# Fitting a nanobody to a charged helical surface

How does a binder grip a surface where acidic and basic side chains sit among small nonpolar patches? Covering the patches releases water, but any charge buried along with them needs a new partner. This is the problem posed by our target, an integrase DNA-binding domain-containing protein from Pseudomonadota, at a site built mostly from helices, with a neighbouring strand and loop.

Target sequence: MLTDAALKHLKPKEKAYKVTDRDGMYVRVGTNGTISFRLDYRLHRRRETVTFGKYGPSGLSLASAREKCIDAKRMVQEGLSPSIEKQRDKRRIKEALEGAQRLPIDADAGLS

Starting nanobody sequence: QVQLVESGGGLVQAGDSLRLSCAASGRTFSRRAMGWFRQALGKEREFVAVIYWLSGDTYYTDSVKGRFTISRDNAKNTVYLQMNSLKPEDTAVYYCAREYPFAGGPDYLEAEYDYWGQGTQVTVSS

Modelled complex:
Amino acid sequence: MLTDAALKHLKPKEKAYKVTDRDGMYVRVGTNGTISFRLDYRLHRRRETVTFGKYGPSGLSLASAREKCIDAKRMVQEGLSPSIEKQRDKRRIKEALEGAQRLPIDADAGLS
Amino acid sequence: QVQLVESGGGLVQAGDSLRLSCAASGRTFSRRAMGWFRQALGKEREFVAVIYWLSGDTYYTDSVKGRFTISRDNAKNTVYLQMNSLKPEDTAVYYCAREYPFAGGPDYLEAEYDYWGQGTQVTVSS
């Protein structure tokens, strides 16, 4: 199991590698030192992976990633894809960031 | 669908305490991380605190650490912000907000939150 201290000490290697946390979540440490939180699961006889985000001050905390992992496992039990929901959230967040240059007080019902 | 209603604001003296409440209602995909932001007159809205549902872990902006405590009551579907040792610079409209289910960025960014309350005014006089 991981701690914030352990995550901060993970170093890149010649090849990307995985370190297991809990509840099936793991981190992937890339050769460039990027640490990302992931879950592998089966849905409708297919293997899928969801990446929750990157570890770091401009990304996810370990606590946030663990919470998302529990939610993802519940979605899978209900027959729903965490990867699809992640894509929807990413799109909505991207749209919100691009819209920050507009009149933010207006309802933006037409963008979806 | 989701509604967030803040309450508990008011006029207080420096050094006083105040507790804000944020009642959440409506449909949810699951229980979510909840945050507090504040906006002083003429300033941008800034992050104050966040609480995670499953872990109960909390994070605070530096200016409120040790004075403010975010908590939640799952039975009441309510998030609280206990504000102690209030200062005039804490004067602002306080908003509660809910994170997207799979927001992948930092929790201090407004864009990571999909629903917002209407806000409650806190005024701290010297």

All structures and binding effects described here come from computed predictions, and none has been measured. Residues are numbered sequentially along each chain, without an antibody numbering scheme. Every substitution is in the binder, whose recognition loops are CDR1, CDR2 and CDR3. Each design is made from the running best, initially the starting nanobody.

## 1. Y100L/D114L

In CDR3, Y100 rests against target D89, R92 and I93, while binder D114 has no steady partner. Relative to the running best, is Y100L/D114L a tighter or a looser binder?

Looser, by prediction, so the starting design stays. The variant cannot be placed reliably on the target. Leucine may cover the helix less well than a broad aromatic ring, but the two substitutions cannot be judged separately.

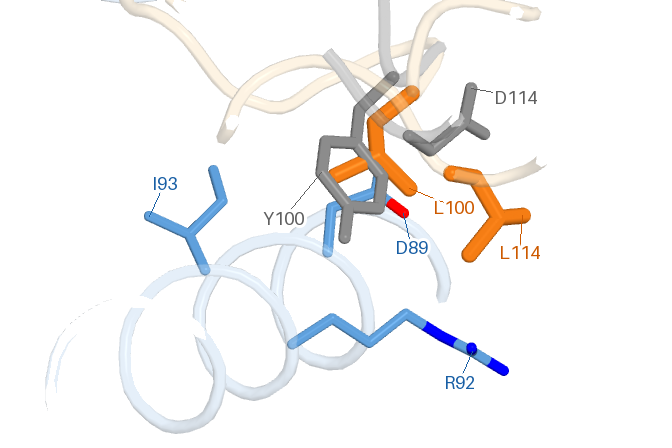
Y100L/D114L is shown near target D89, R92 and I93, with old side chains gray, new ones orange and target residues blue. Here and below, any dashes link polar atoms that lie close in one sampled model; the discussion ignores those that don't recur across predictions.

## 2. F102R

F102 in CDR3 nestles among target F52, K68, A72, M75, E85 and K86, and makes a backbone hydrogen bond to D89. Does F102R damage binding?

It does; predicted binding suffers greatly, and phenylalanine is kept. No dependable complex emerges. The pocket combines nonpolar residues with the hydrocarbon stems of charged ones, a lining that probably suits a phenyl ring better than a charged guanidinium group.

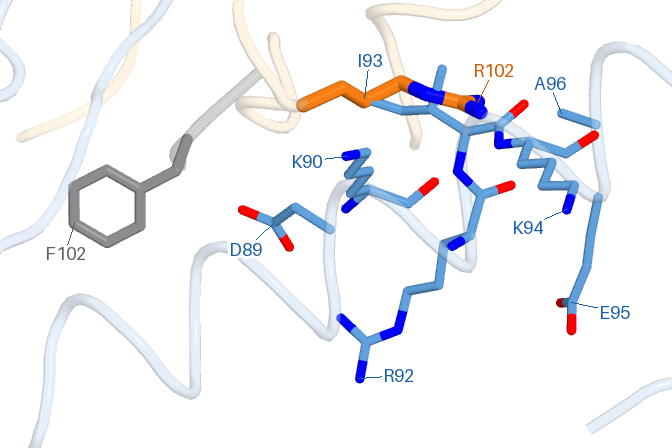
F102R is overlaid on the earlier design's pose, with target residues including D89, R92, I93 and A96.

## 3. Y100L/G104T

Binder Y100 covers target D89, R92 and I93. Further along CDR3, G104 only grazes target F52, G53, G59, L60 and K86. Does Y100L/G104T bind more tightly than the running best?

No; predicted binding is much weaker, and both substitutions are dropped. The new contacts are uncertain. Threonine allows fewer backbone shapes than glycine, which could compound the loss of the tyrosine ring in this version of the loop.

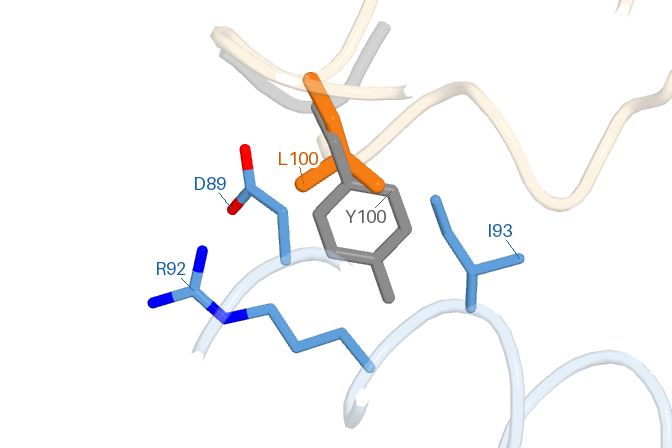
Y100L is shown beside target D89, R92 and I93.

## 4. A103G/G104T/E110L

Within CDR3, A103 makes a backbone hydrogen bond to target K68, G104 skims the target's strand and loop, and E110 has no lasting contact. If the binder carried A103G/G104T/E110L, would binding get stronger?

No, it is predicted to weaken sharply, and the running best stands. With no trustworthy bound structure and three simultaneous substitutions, the contacts cannot tell us which is responsible.

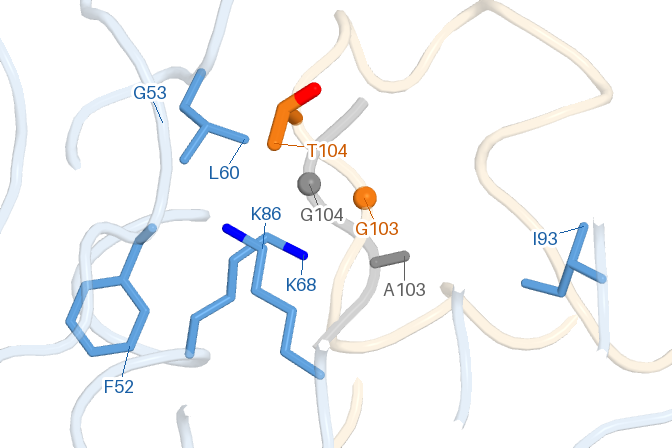
A103G/G104T is shown with target F52, G53, L60, K68, K86 and I93.

## 5. S55Y

S55 in CDR2 lightly brushes target A63 and E67. Is S55Y a stronger or weaker binder than the running best?

Weaker in the prediction, so serine stays. The variant's position on the target is unresolved. One possibility is that this edge of the interface accommodates a small hydroxyl side chain more easily than a bulky ring.

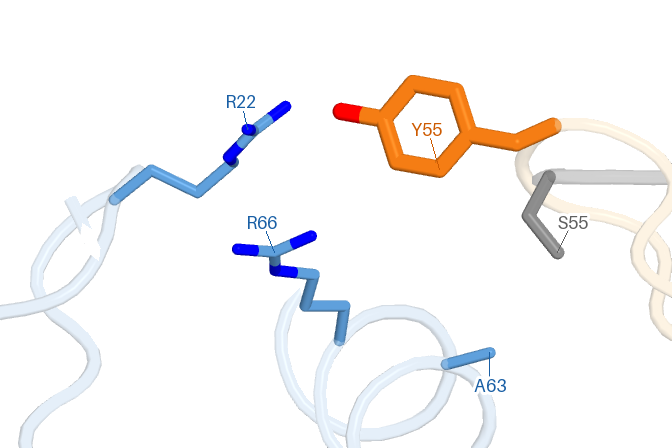
S55Y is overlaid on the earlier design's pose near target R22, A63 and R66.

## 6. F102Y

Binder F102 occupies the target pocket that includes F52, A72 and M75. Compared with the running best, is F102Y a tighter or a looser binder?

Much looser, as computed, and it is set aside. No reliable binding geometry is found. Tyrosine adds only a hydroxyl, which suggests that the pocket lacks either room or a hydrogen-bond partner for that group.

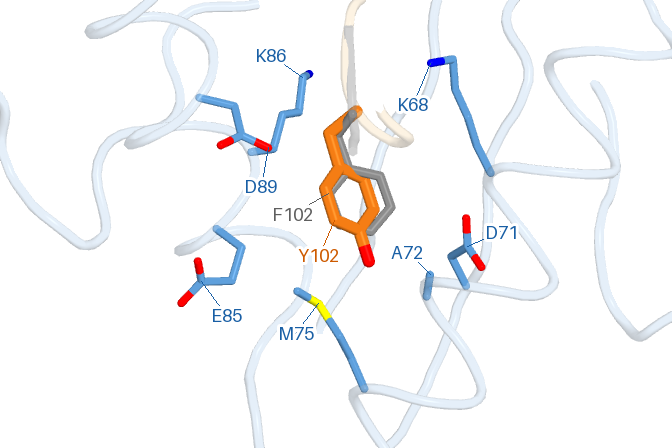
F102Y is shown among target K68, D71, A72, M75, E85, K86 and D89.

## 7. G104L

Binder G104 lies just within reach of target F52, G53, G59, L60 and K86. Does G104L harm binding?

It does; modelled binding suffers, and the substitution is discarded. Leucine's contacts cannot be assigned with confidence. Although nonpolar target residues are nearby, a side chain this large may crowd them or distort CDR3.

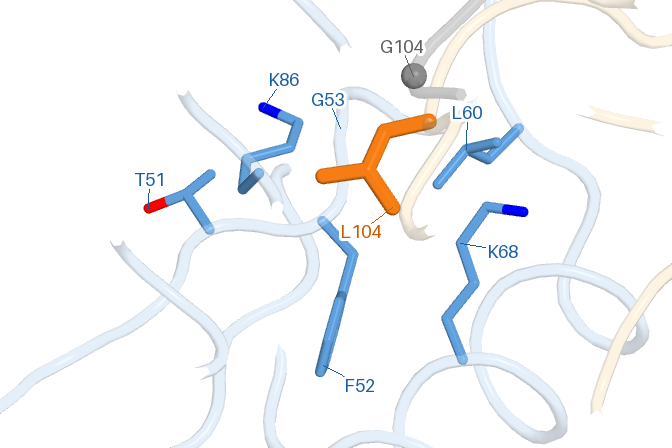
G104L is overlaid on the earlier design's pose, with target residues including F52, G53, L60 and K86.

## 8. S30K/F102H/A103Q

S30 in CDR1 has no regular target contact, whereas binder F102 fills the pocket and A103 hydrogen-bonds through its backbone to target K68. Does S30K/F102H/A103Q bind more tightly than the running best?

No; binding is expected to be far weaker, and none of the three is kept. The complex is poorly defined. A smaller, more polar histidine could be a poor match for the pocket, although the other substitutions may contribute.

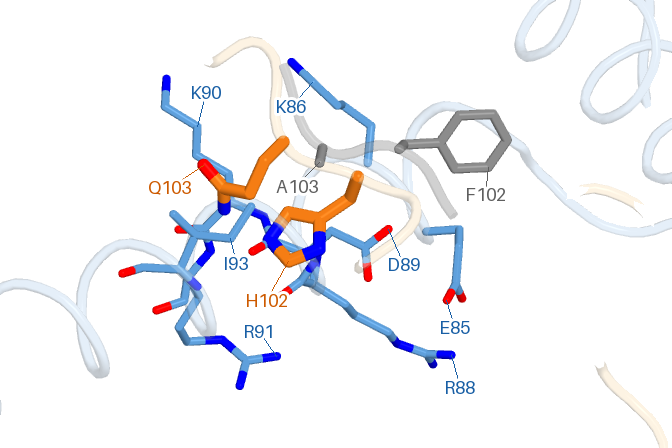
F102H/A103Q is overlaid on the earlier design's pose, with target residues including E85, K86, D89 and I93.

## 9. D57E/G104D

D57 in CDR2 sits against target A63, while binder G104 makes only glancing contacts, including one with target K86. If the binder carried D57E/G104D, would binding get stronger?

Yes, it is predicted to strengthen, and this design becomes the running best. Binder D104 now lies against target K86 and forms a salt bridge with it, while binder E57 merely brushes target S61 and A63. Binder W53 also gains packing against target E67.

In exchange, binder E99 loses its salt bridge to target K68, and binder Y108 its hydrogen bond to the backbone of target P57. The new charge pair is a plausible source of the gain, but neither substitution is tested alone.

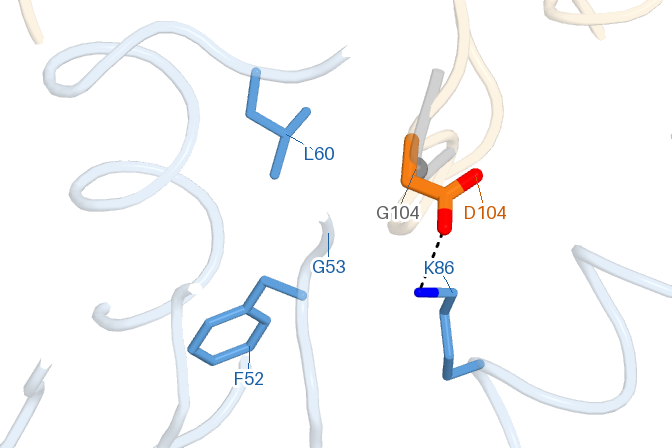
G104D is shown with target F52, G53, L60 and K86.

## 10. D104T

Binder D104 packs against target K86 and pairs with its charge. Is D104T a stronger or weaker binder than the running best?

Far weaker, by prediction, so aspartate is retained. The variant has no well-defined placement. Neutral threonine cannot keep the salt bridge, and in this sequence it apparently gains nothing sufficient in return.

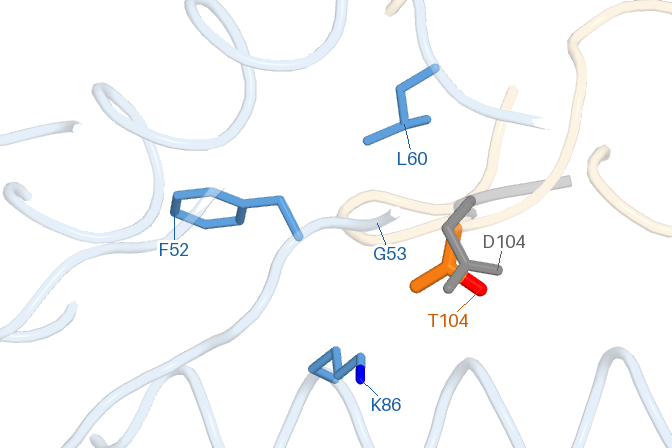
D104T is shown with target F52, G53, L60 and K86.

## 11. P101R

P101 in CDR3 makes a backbone hydrogen bond to target K68. Relative to the running best, is P101R a tighter or a looser binder?

Much looser in the model, and the running best is unchanged. No convincing arrangement on the target emerges. Proline restricts the backbone, and this version of CDR3 may depend on that restraint to hold its shape.

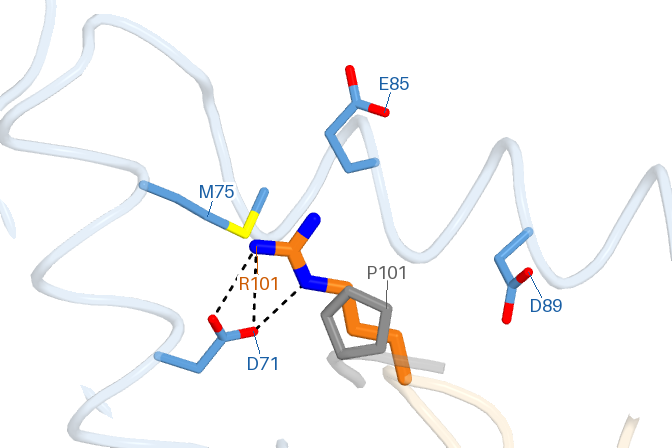
P101R is shown near target D71, M75, E85 and D89.

## 12. L54R/D104S/P106I

L54 in CDR2 lies against target R66 and E67, with a backbone hydrogen bond to the latter. In CDR3, D104 pairs with target K86, and P106 rests on target S58. Does L54R/D104S/P106I damage binding?

It does; computed binding suffers badly, and the design is dropped. Its contacts are unknown. It puts a positive charge near target R66, removes a salt-bridging group and replaces a rigid proline, any of which might be costly.

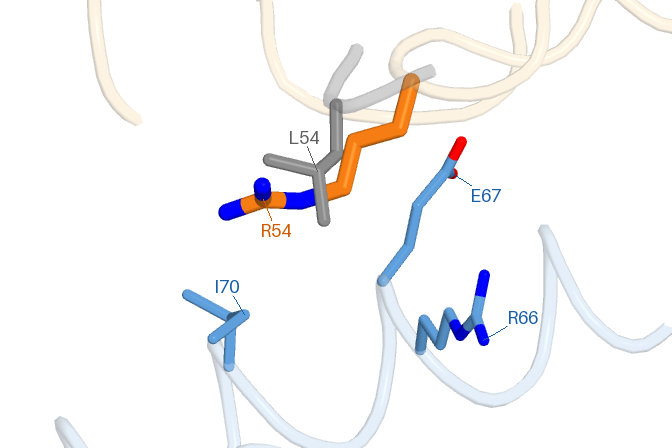
L54R is shown beside target R66, E67 and I70.

## 13. Y100I

Binder Y100 spans target D89, R92 and I93. Does Y100I bind more tightly than the running best?

No; predicted binding is much weaker, so tyrosine stays. Although the bound arrangement is uncertain, this single substitution isolates position 100. Compact, branched isoleucine probably cannot reproduce the flat surface that tyrosine lays along the helix.

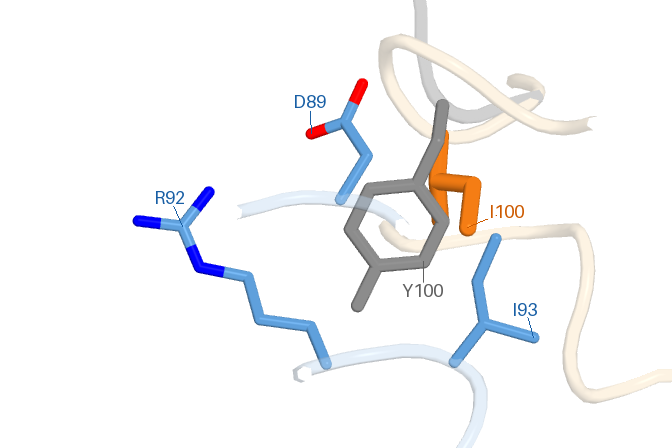
Y100I is overlaid on the earlier design's pose beside target D89, R92 and I93.

## 14. F29S/A103G/D104T

F29 in CDR1 has no steady contact with the target. Binder A103 hydrogen-bonds to target K68, and binder D104 forms the salt bridge with target K86. If the binder carried F29S/A103G/D104T, would binding get stronger?

Yes, it is expected to get stronger, and all three substitutions enter the running best. Binder S29 also lacks a steady contact, G103 preserves the backbone bond, and T104 settles against target G53 as the salt bridge disappears. Elsewhere, binder Y52 gains packing on target A63, and binder R32 pairs with target D71 while approaching the like charge of R74.

D104T alone was strongly disfavored in design 10, so its surroundings matter. Glycine at 103 may let the loop accommodate threonine. Yet design 4 had that same pair and fared poorly, so the differences at binder positions 29, 57 or 110 also appear to count.

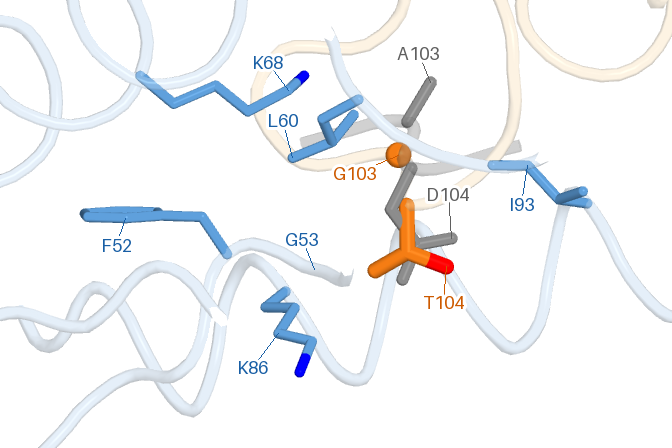
A103G/D104T is shown with target F52, G53, L60, K68, K86 and I93.

## 15. P101R

Binder P101 now rests against target D89 as well as making its backbone hydrogen bond to K68. Is P101R a stronger or weaker binder than the running best?

Far stronger, by prediction, and it becomes the running best. Binder R101 forms salt bridges with target D71 and E85, packs against D71, and makes backbone hydrogen bonds to K68 and D89. Binder R32 gives up both its bridge to target D71 and its close approach to R74.

Arginine's long reach and broad positive tip seem well suited to these target acids. The same substitution was strongly disfavored in design 11, and the two backgrounds differ only by F29S/A103G/D104T. Those changes probably let the loop present arginine in a useful orientation.

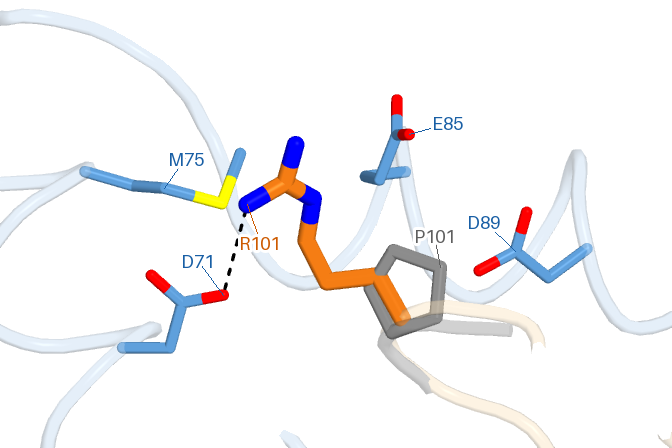
P101R is shown near target D71, M75, E85 and D89.

## 16. Y100L/D114L

Binder Y100 still covers target D89, R92 and I93, and binder D114 has no persistent partner. Relative to the running best, is Y100L/D114L a tighter or a looser binder?

Much looser, as modelled, and it is not kept. Binder L100 reaches the same target residues and L114 grazes target R92, but binder E112 loses its packing on target I93. Binder R32 regains its bridge to target D71, and binder R101 adds packing on target M75 and E85. These gains apparently cannot offset what is lost.

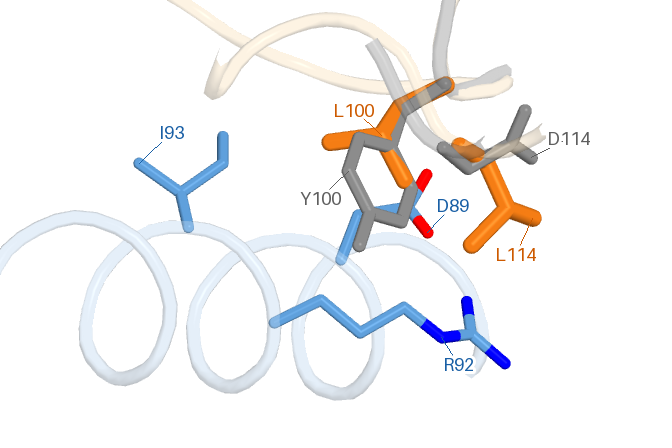
Y100L/D114L is shown near target D89, R92 and I93.

## 17. Y100L/E110L

Binder Y100 lies along target D89, R92 and I93, while binder E110 makes no stable contact. Does Y100L/E110L harm binding?

It does; predicted binding falls steeply, and the running best stands. Binder L100 retains target D89 and I93 but loses R92, and binder L110 finds no steady partner. Binder E112 again loses target I93, though binder R101 gains packing on target M75. The shared Y100L substitution is the likelier cause.

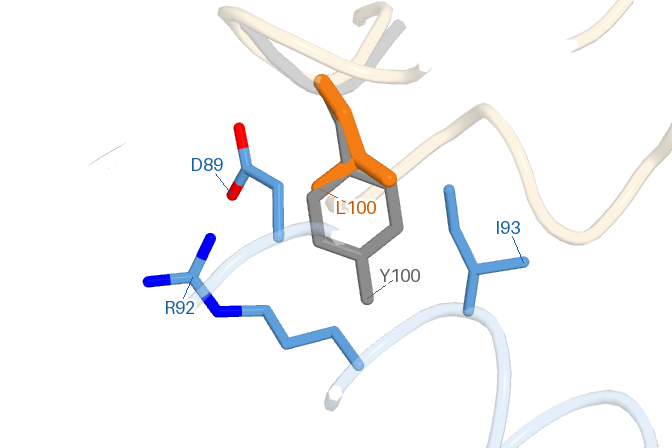
Y100L is shown beside target D89, R92 and I93.

## 18. E57D/Y100L

E57 in CDR2 just reaches target A63, and binder Y100 rests on target D89, R92 and I93. Does E57D/Y100L bind more tightly than the running best?

No; computed binding is far weaker, and neither substitution is adopted. Binder D57 packs against target A63 again, and binder Y108 recovers its bond to the backbone of target P57. However, binder L100 misses target R92, and binder W53 and E112 lose packing on target E67 and I93, respectively. Y100L is never tested alone, but these recurring losses, together with Y100I, suggest that tyrosine both covers the helix and supports neighbouring contacts.

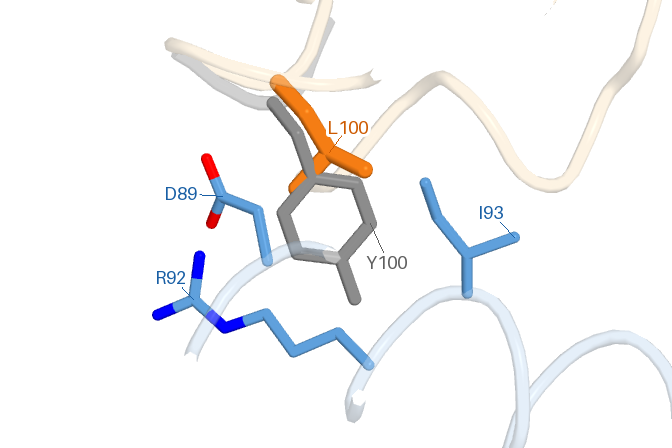
Y100L is shown with target D89, R92 and I93.

## What this target wants from a binder

The overall best is design 15, which carries F29S/D57E/P101R/A103G/G104T relative to the start and is predicted to bind far more strongly, with a confidently modelled interface.

Final nanobody sequence: QVQLVESGGGLVQAGDSLRLSCAASGRTSSRRAMGWFRQALGKEREFVAVIYWLSGETYYTDSVKGRFTISRDNAKNTVYLQMNSLKPEDTAVYYCAREYRFGTGPDYLEAEYDYWGQGTQVTVSS

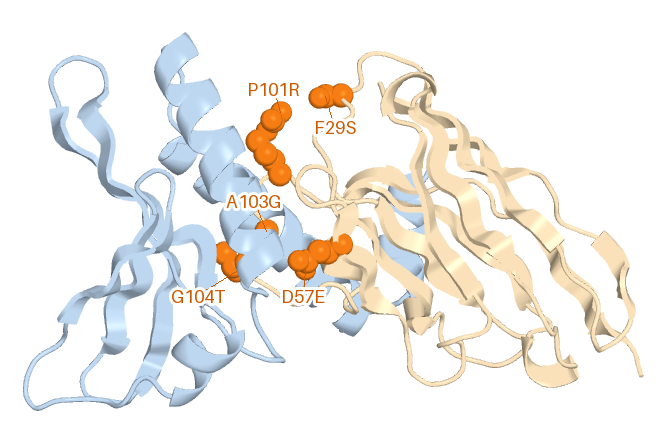
The whole final complex is shown with the target pale blue, the binder pale orange and side chains that differ from the start as orange spheres.

The predictions favor two aromatic anchors in CDR3: tyrosine at 100, lying across target D89, R92 and I93, and phenylalanine at 102, in the pocket around target F52, A72 and M75. Between them, they favor arginine at 101 to bridge target D71 and E85, though only in the background containing binder S29, G103 and T104. There, glycine keeps the backbone bond to target K68, and threonine rests on target G53.

CDR2 supplies a second patch. Binder Y52 lies against target A63, S64 and E67 and hydrogen-bonds to S61, while the backbones of binder W53, L54 and S55 all hydrogen-bond to target E67.

The predictions disfavor branched aliphatic residues at binder position 100, polar or charged replacements at 102, and the bulk of tyrosine at 55 or leucine at 104. At 101 and 104, their preferences reverse with the surrounding sequence, so a rejected substitution can deserve another look once its neighbours have changed.